Tuning a nanobody against a Methanomicrobia thioesterase domain

An arginine stands on an exposed strand of this target, its positive charge set beside an aspartate and a glutamate. The target is a thioesterase domain-containing protein from Methanomicrobia, and the site spans several strands and their connecting loops. All structures here are predicted, and each effect comes from comparing computed interfaces, not from measurement.

The target sequence is: MKQTSPQKGSPIRNAYPGGSRNLSQSGVKRVGYIDDIKRVGRDANPFFTMMGIVVDEFGDGQARLSMDVRPDMLNGAGWLQGGVYVALADEAIALALYTLLADNEEIATIDEHTSFIKGVNTGTVTATGRVIRKGRRVAFADGEVRSAADGTLLSRTSASFAVIAR

The starting nanobody, numbered sequentially along its chain, is: EVQLVESGGGLVQPGGSLRLSCAASGFTFSIFLMGWFRQAPGQEREFVAWIGGSDGSTYYSDSAKGRFTISRDNAKNTVYLQMNSLKPEDTGVYFCAKNFPNSTDPSEYDSWGQGTQVTVSS

Predicted structure:
Amino acid sequence: MKQTSPQKGSPIRNAYPGGSRNLSQSGVKRVGYIDDIKRVGRDANPFFTMMGIVVDEFGDGQARLSMDVRPDMLNGAGWLQGGVYVALADEAIALALYTLLADNEEIATIDEHTSFIKGVNTGTVTATGRVIRKGRRVAFADGEVRSAADGTLLSRTSASFAVIAR
Amino acid sequence: EVQLVESGGGLVQPGGSLRLSCAASGFTFSIFLMGWFRQAPGQEREFVAWIGGSDGSTYYSDSAKGRFTISRDNAKNTVYLQMNSLKPEDTGVYFCAKNFPNSTDPSEYDSWGQGTQVTVSS
């Protein structure tokens, strides 16, 4: 799906377009990754643009992304690369976490575990992230990748993150 | 607390129509996927349809496709199931369910209504 949002080529003031940024500039609304996603969609995250990822929904510790499976994403056996599942789930999980982060908070991944349940080689996939618990210093979340057409579960991810106050 | 309350069930003759409603509260309705499931006596709960939050995407079981239409009104926090050309095989308790991932597996949905009875008598 092509990006159609009207926007400037270099629109943002914060130094970290993919994360929560503690720039309470002029005492107005906080500016961060969530605000960037709302303003410019996938262009807030260069990885989303590169992969053709669409931001579907996010809020309340949840996020959903979708992506068309392209031939250049397939492994040598003709199936979607395992690393692509991991990257999609990681991005969905991160976005879900950012919906709950304070403006002065960032996250860094501690670990992720992914189970690969079923392969695909075409069509659209969805990745969802869900925050299980966001504490002051550590957060836990899980994610899934599914076929968009019928909801077939393709992979599951569990993850933990350090929460870093700036 | 999440609450889902179904209404609109009833007794109808074959070929008739019913419109089910599900009033939702306790969560940000517009970003969550909503589904309808049904359960006939002595059978397991089976998928009927789901509708996505913001993108409005829909998916139907084979038995529902072409006869049922799922829709939502985010301003009223309500999801609907319009059922046309009803058959005796459609008889059962219809449940509204909430999820975030798209899924047809009832065990993966995180919240459920109490259900509303639909009876198609012949």

All three of the nanobody's binding loops meet the target. CDR1 lies by the target's Gly59, Asp60 and Gln62, while CDR2 reaches Asp56, Glu57 and the loop around Asp150. CDR3 covers that arginine, Arg64, and extends to Thr126 and Arg146. Each variant makes one substitution in the working design, the best nanobody so far, and is compared with it.

Changing phenylalanine 32 to tyrosine in CDR1 improves predicted binding. Phenylalanine rests against the target's Gln62, whereas tyrosine hydrogen bonds to both Gln62 and Asp60. The added hydroxyl probably suits this polar turn, even though a backbone hydrogen bond from the binder's Gly53 to the target's Glu57 is lost. Tyr32 joins the working design.

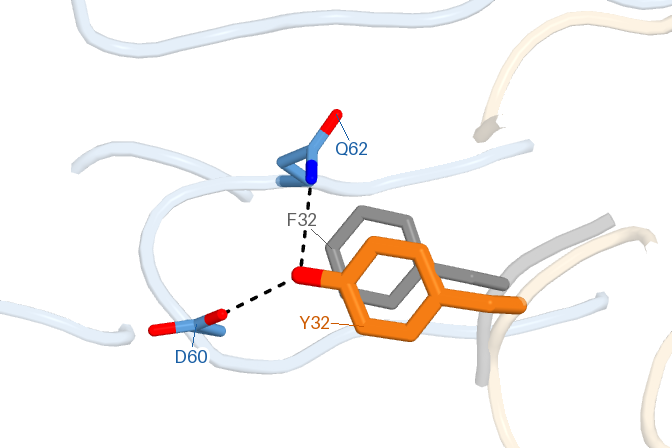
Phenylalanine 32 (gray) to tyrosine (orange), with the target's Asp60 and Gln62 in blue. In every panel, a dashed line is a polar contact in that particular model; only those that persist from model to model count as bonds in the text.

In CDR2, glycine 53 to asparagine ranks worse. Glycine only grazes the target's Glu57 and Arg64. Asparagine settles against Glu57, and the binder's Asp55 no longer sits close to that like charge. Both changes look helpful, so the contacts do not explain the result. Gly53 stays.

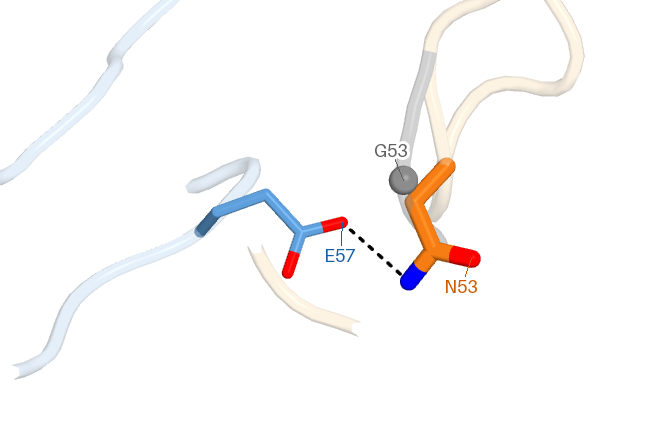
Glycine 53 to asparagine, beside the target's Glu57.

Proline 101 to glutamate, in CDR3, is strongly disfavored by the calculation. Proline has only light contact with the target's Thr128, Glu144 and Arg146, yet the variant cannot be placed reliably on the target. Proline's rigid ring may hold the loop in shape, and a negative charge near Glu144 may add repulsion. Pro101 is kept.

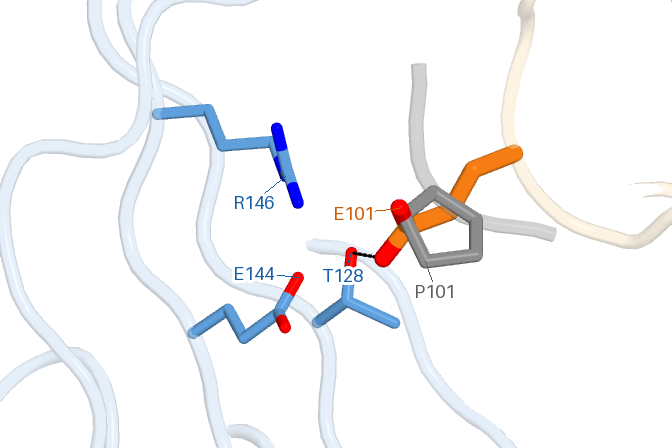
Proline 101 to glutamate, with the target's Thr128, Glu144 and Arg146.

With tyrosine 59 to histidine in CDR2, predicted binding is essentially unchanged. Both rings lie against the target's Ala149 and Asp150, and histidine adds a hydrogen bond to the Ala149 backbone. An extra hydrogen bond need not be a net gain, since its partners must give up bonds to water. The working design retains Tyr59.

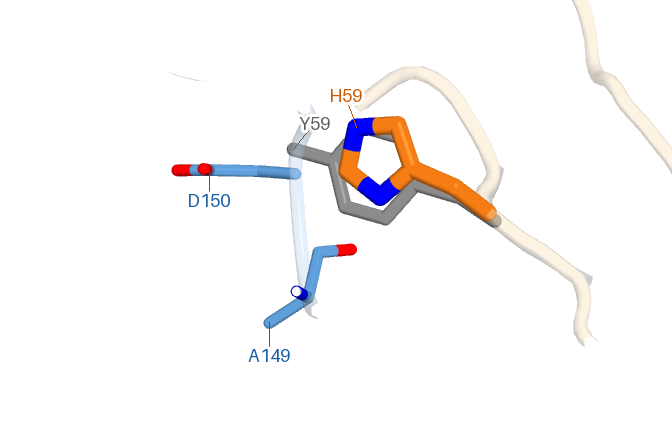
Tyrosine 59 to histidine, next to the target's Ala149 and Asp150.

The CDR3 substitution phenylalanine 100 to tyrosine ranks far worse. Phenylalanine nestles among the target's Glu57, Gln62, Ala63, Arg64 and Thr128, and its backbone hydrogen bonds to Arg64. The tyrosine variant has no dependable modelled position. Such a closely surrounded ring may have no room for a hydroxyl, and Phe100 remains.

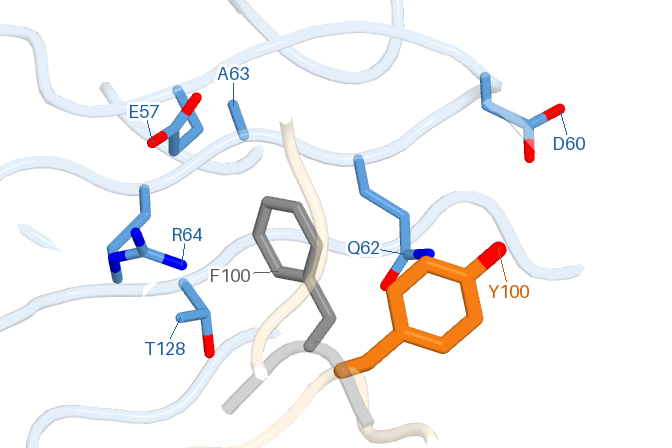
Phenylalanine 100 to tyrosine, overlaid on the working design's pose among the target's Glu57, Gln62, Ala63, Arg64 and Thr128.

Changing isoleucine 31 to serine in CDR1 sharply reduces predicted binding. Isoleucine lies against the target's Gly59, while with serine the arrangement of the complex becomes uncertain. Glycine leaves the backbone open for a nonpolar side chain to cover, and serine is probably too small and polar to do so. Ile31 stays.

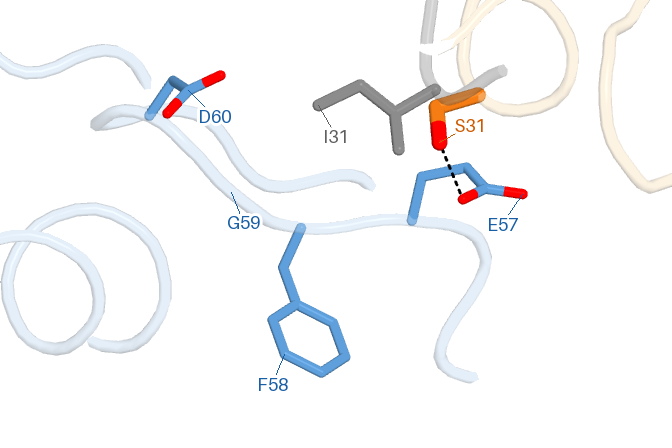
Isoleucine 31 to serine, along the target's Glu57, Phe58, Gly59 and Asp60.

Glycine 52 to leucine, in CDR2, outperforms the working design in silico. Glycine has no consistent contact with the target, while leucine brushes its Glu57 and Arg64. The binder's Tyr32 meanwhile loses its hydrogen bond to the target's Gln62. Leucine may fill spare space or steady the loop, though such faint contacts leave the reason open. Leu52 is carried forward.

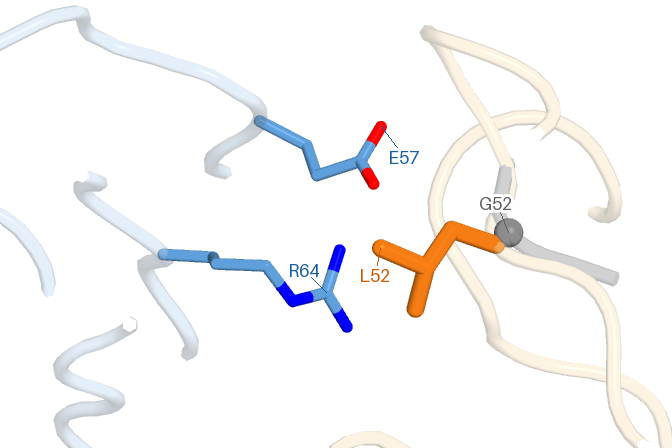
Glycine 52 to leucine, with the target's Glu57 and Arg64.

The variant taking tyrosine 32 to histidine is expected to be a much weaker binder. Tyrosine's hydrogen bond to the target's Asp60 gives way to one from histidine to Gln62, and the binder's Thr28 picks up a bond to Asp60. The smaller ring may neither reach as far nor cover the turn as well. Tyr32 is retained.

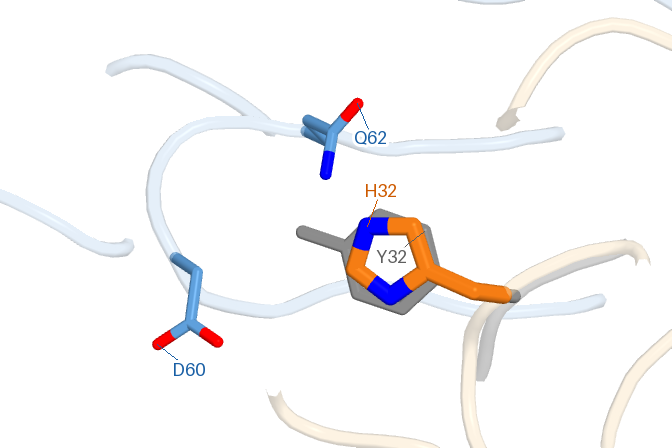
Tyrosine 32 to histidine, near the target's Asp60 and Gln62.

Isoleucine 31 to valine underperforms by a wide margin in silico. Valine is just one carbon smaller, but firm contact with the target's Gly59 fades to a light touch on Glu57, Phe58 and Gly59. Together with serine, this suggests that the position needs reach as well as nonpolar character. Ile31 is kept.

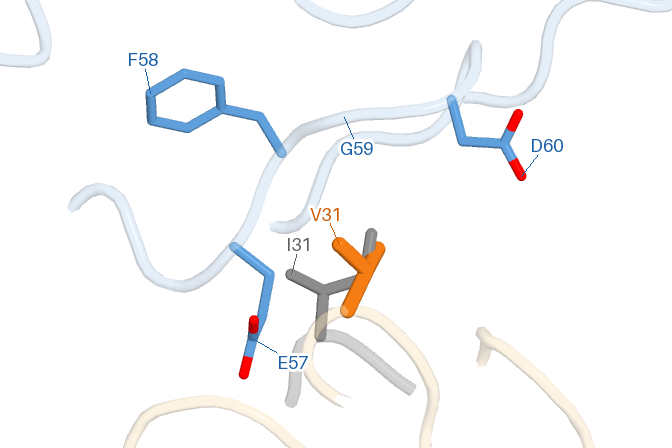
Isoleucine 31 to valine, beside the target's Glu57, Phe58, Gly59 and Asp60.

With phenylalanine 100 to methionine, predicted binding is greatly reduced. Methionine still meets the target's Glu57, Gln62 and Arg64 and keeps the backbone hydrogen bond, but loses Ala63 and Thr128. A new bond from the binder's Asp110 to the target's Gln62 does not compensate. A flexible chain apparently fills this space less well than a flat, nonpolar ring, so Phe100 stays.

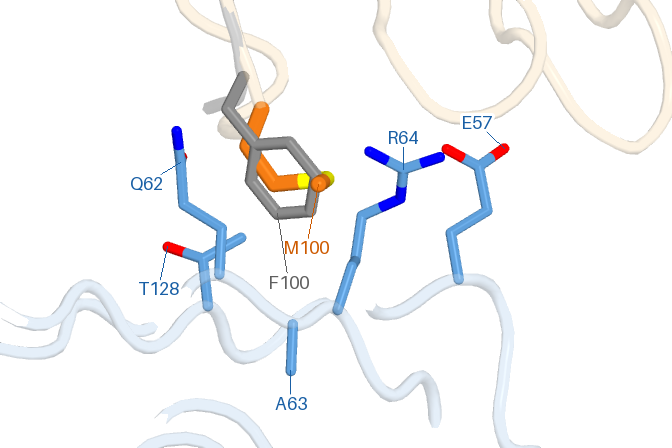
Phenylalanine 100 to methionine, among the target's Glu57, Gln62, Ala63, Arg64 and Thr128.

Further along CDR3, threonine 104 to arginine is favored by the calculation. Threonine scarcely reaches the target's Asp150, whereas arginine hydrogen bonds to the Asp150 backbone and to Thr152. Its length probably brings its hydrogen bond donors within range of this loop. The positive charge may also suit the nearby aspartate, although no salt bridge appears between them. Arg104 enters the working design.

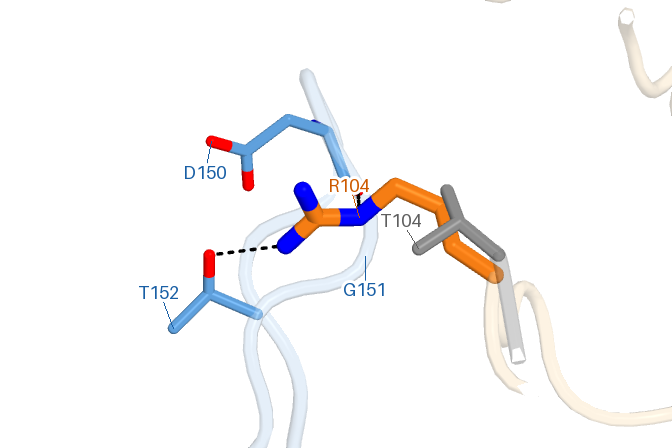
Threonine 104 to arginine, with the target's Asp150, Gly151 and Thr152.

In CDR2, leucine 52 to arginine ranks much worse. Where leucine skims the target's Arg64, arginine presses against it, bringing like charges together while forming a salt bridge with Asp56. The binder's Asn102 also trades its hydrogen bond to the target's Thr126 for one to the Ala148 backbone. Repulsion and rearrangement plausibly outweigh the salt bridge, and Leu52 remains.

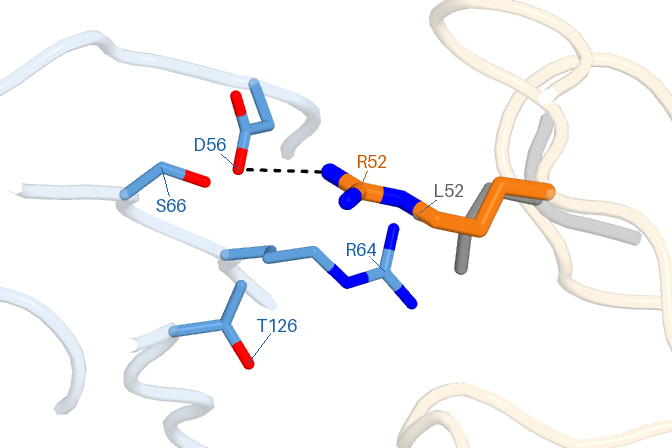
Leucine 52 to arginine, near the target's Asp56, Arg64, Ser66 and Thr126.

Arginine 104 to tyrosine is heavily disfavored by the calculation. Tyrosine leans on the target's Asp150 and hydrogen bonds to the Ala149 backbone, giving up arginine's bonds to Asp150 and Thr152. The binder's Trp50 also loses contact with Asp150, and its Glu108 loses a salt bridge to the target's Arg156. The cost seems to spread beyond the substituted residue, and Arg104 stays.

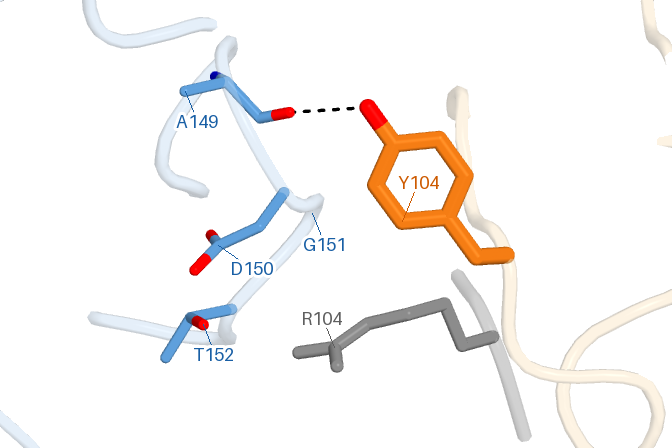
Arginine 104 to tyrosine, along the target's Ala149, Asp150, Gly151 and Thr152.

Changing arginine 104 to histidine is expected to give a far weaker binder. Histidine keeps the bond to the target's Asp150 backbone and rests on that residue, but misses Thr152. The same contacts of the binder's Trp50 and Glu108 disappear. Neither ring appears to replace arginine's long reach and charged tip, so Arg104 is kept.

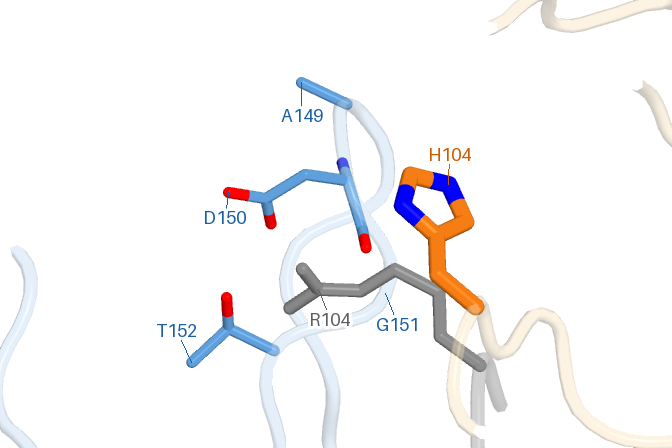
Arginine 104 to histidine, with the target's Ala149, Asp150, Gly151 and Thr152.

Serine 54 to tyrosine, in CDR2, underperforms in silico. Serine hydrogen bonds to the target's Glu57 through both backbone and side chain. Tyrosine keeps the backbone bond, lies across Asp56 and Glu57, and directs its side-chain bond to Asp56. The binder's Asn102 also loses its bond to the target's Thr126, which suggests that the added bulk shifts the fit. Ser54 remains.

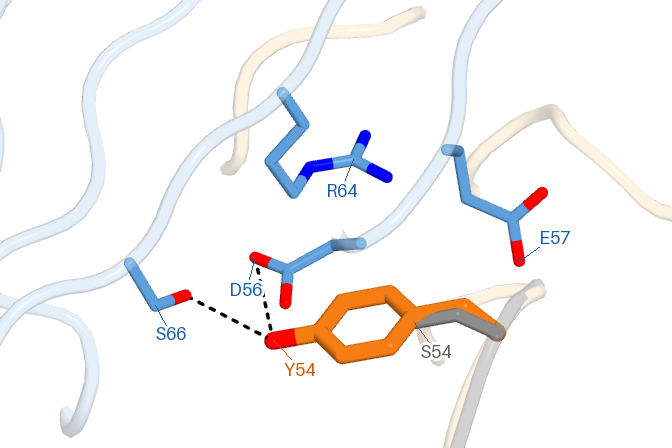
Serine 54 to tyrosine, beside the target's Asp56, Glu57, Arg64 and Ser66.

With asparagine 102 to arginine in CDR3, predicted binding is steeply reduced. Asparagine sits against the target's Arg146 and hydrogen bonds to Thr126 and the Ser147 backbone. Arginine keeps a bond to Thr126 and makes others to Arg146 and Ala148, but loses Ser147 and approaches the positive Arg64. The binder's Trp50 also comes away from the target's Asp150. Charge and size are the likely costs, and Asn102 stays.

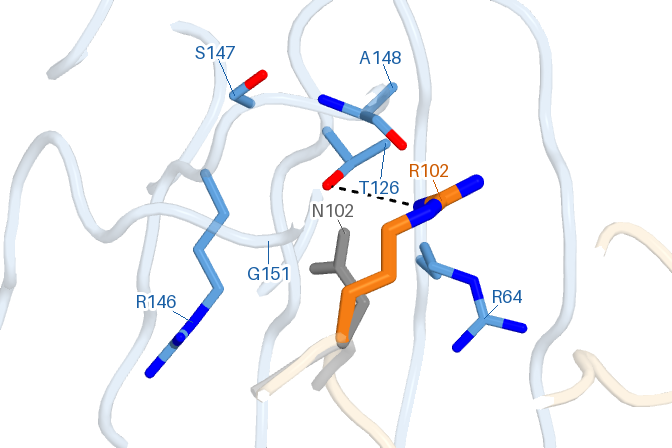
Asparagine 102 to arginine, among the target's Arg64, Thr126, Arg146, Ser147 and Ala148.

The best design overall combines phenylalanine 32 to tyrosine, glycine 52 to leucine and threonine 104 to arginine. It ranks far better than the start, and its interface is predicted with moderate confidence.

Its sequence is: EVQLVESGGGLVQPGGSLRLSCAASGFTFSIYLMGWFRQAPGQEREFVAWILGSDGSTYYSDSAKGRFTISRDNAKNTVYLQMNSLKPEDTGVYFCAKNFPNSRDPSEYDSWGQGTQVTVSS

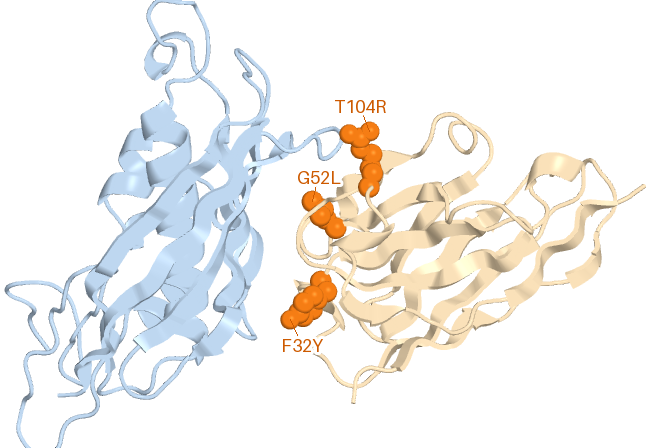
The final complex, with the target pale blue, the nanobody pale orange and the side chains that differ from the start as orange spheres.

Against this target, the predictions favor a closely fitted nonpolar ring with polar contacts around it. The binder's Phe100 supplies that ring among the target's Glu57, Gln62, Ala63, Arg64 and Thr128. In the rest of CDR3 they favor a rigid Pro101, a compact, polar Asn102 and a long Arg104 that reaches the target's Asp150 backbone and Thr152. The binder's Glu108, never varied, forms salt bridges with the target's Arg146 and Arg156.

In CDR1, the calculation prefers isoleucine's reach at position 31, over the target's Gly59, and tyrosine at position 32. That tyrosine's hydrogen bonds vary between models, and in the final one it rests on the target's Gln62 while the binder's Thr28 bonds to Asp60. In CDR2, the preference is for an uncharged Leu52, glycine at 53 and a small Ser54 bonded to the target's Glu57, with either tyrosine or histidine at 59.

The predictions argue against putting positive charge near the target's Arg64, shortening the binder's Ile31, replacing its Phe100 or Pro101, adding bulk at positions 53 and 54, or placing a ring at 104. Several disfavored variants gain a hydrogen bond or salt bridge, so any new contact is best weighed against what it displaces.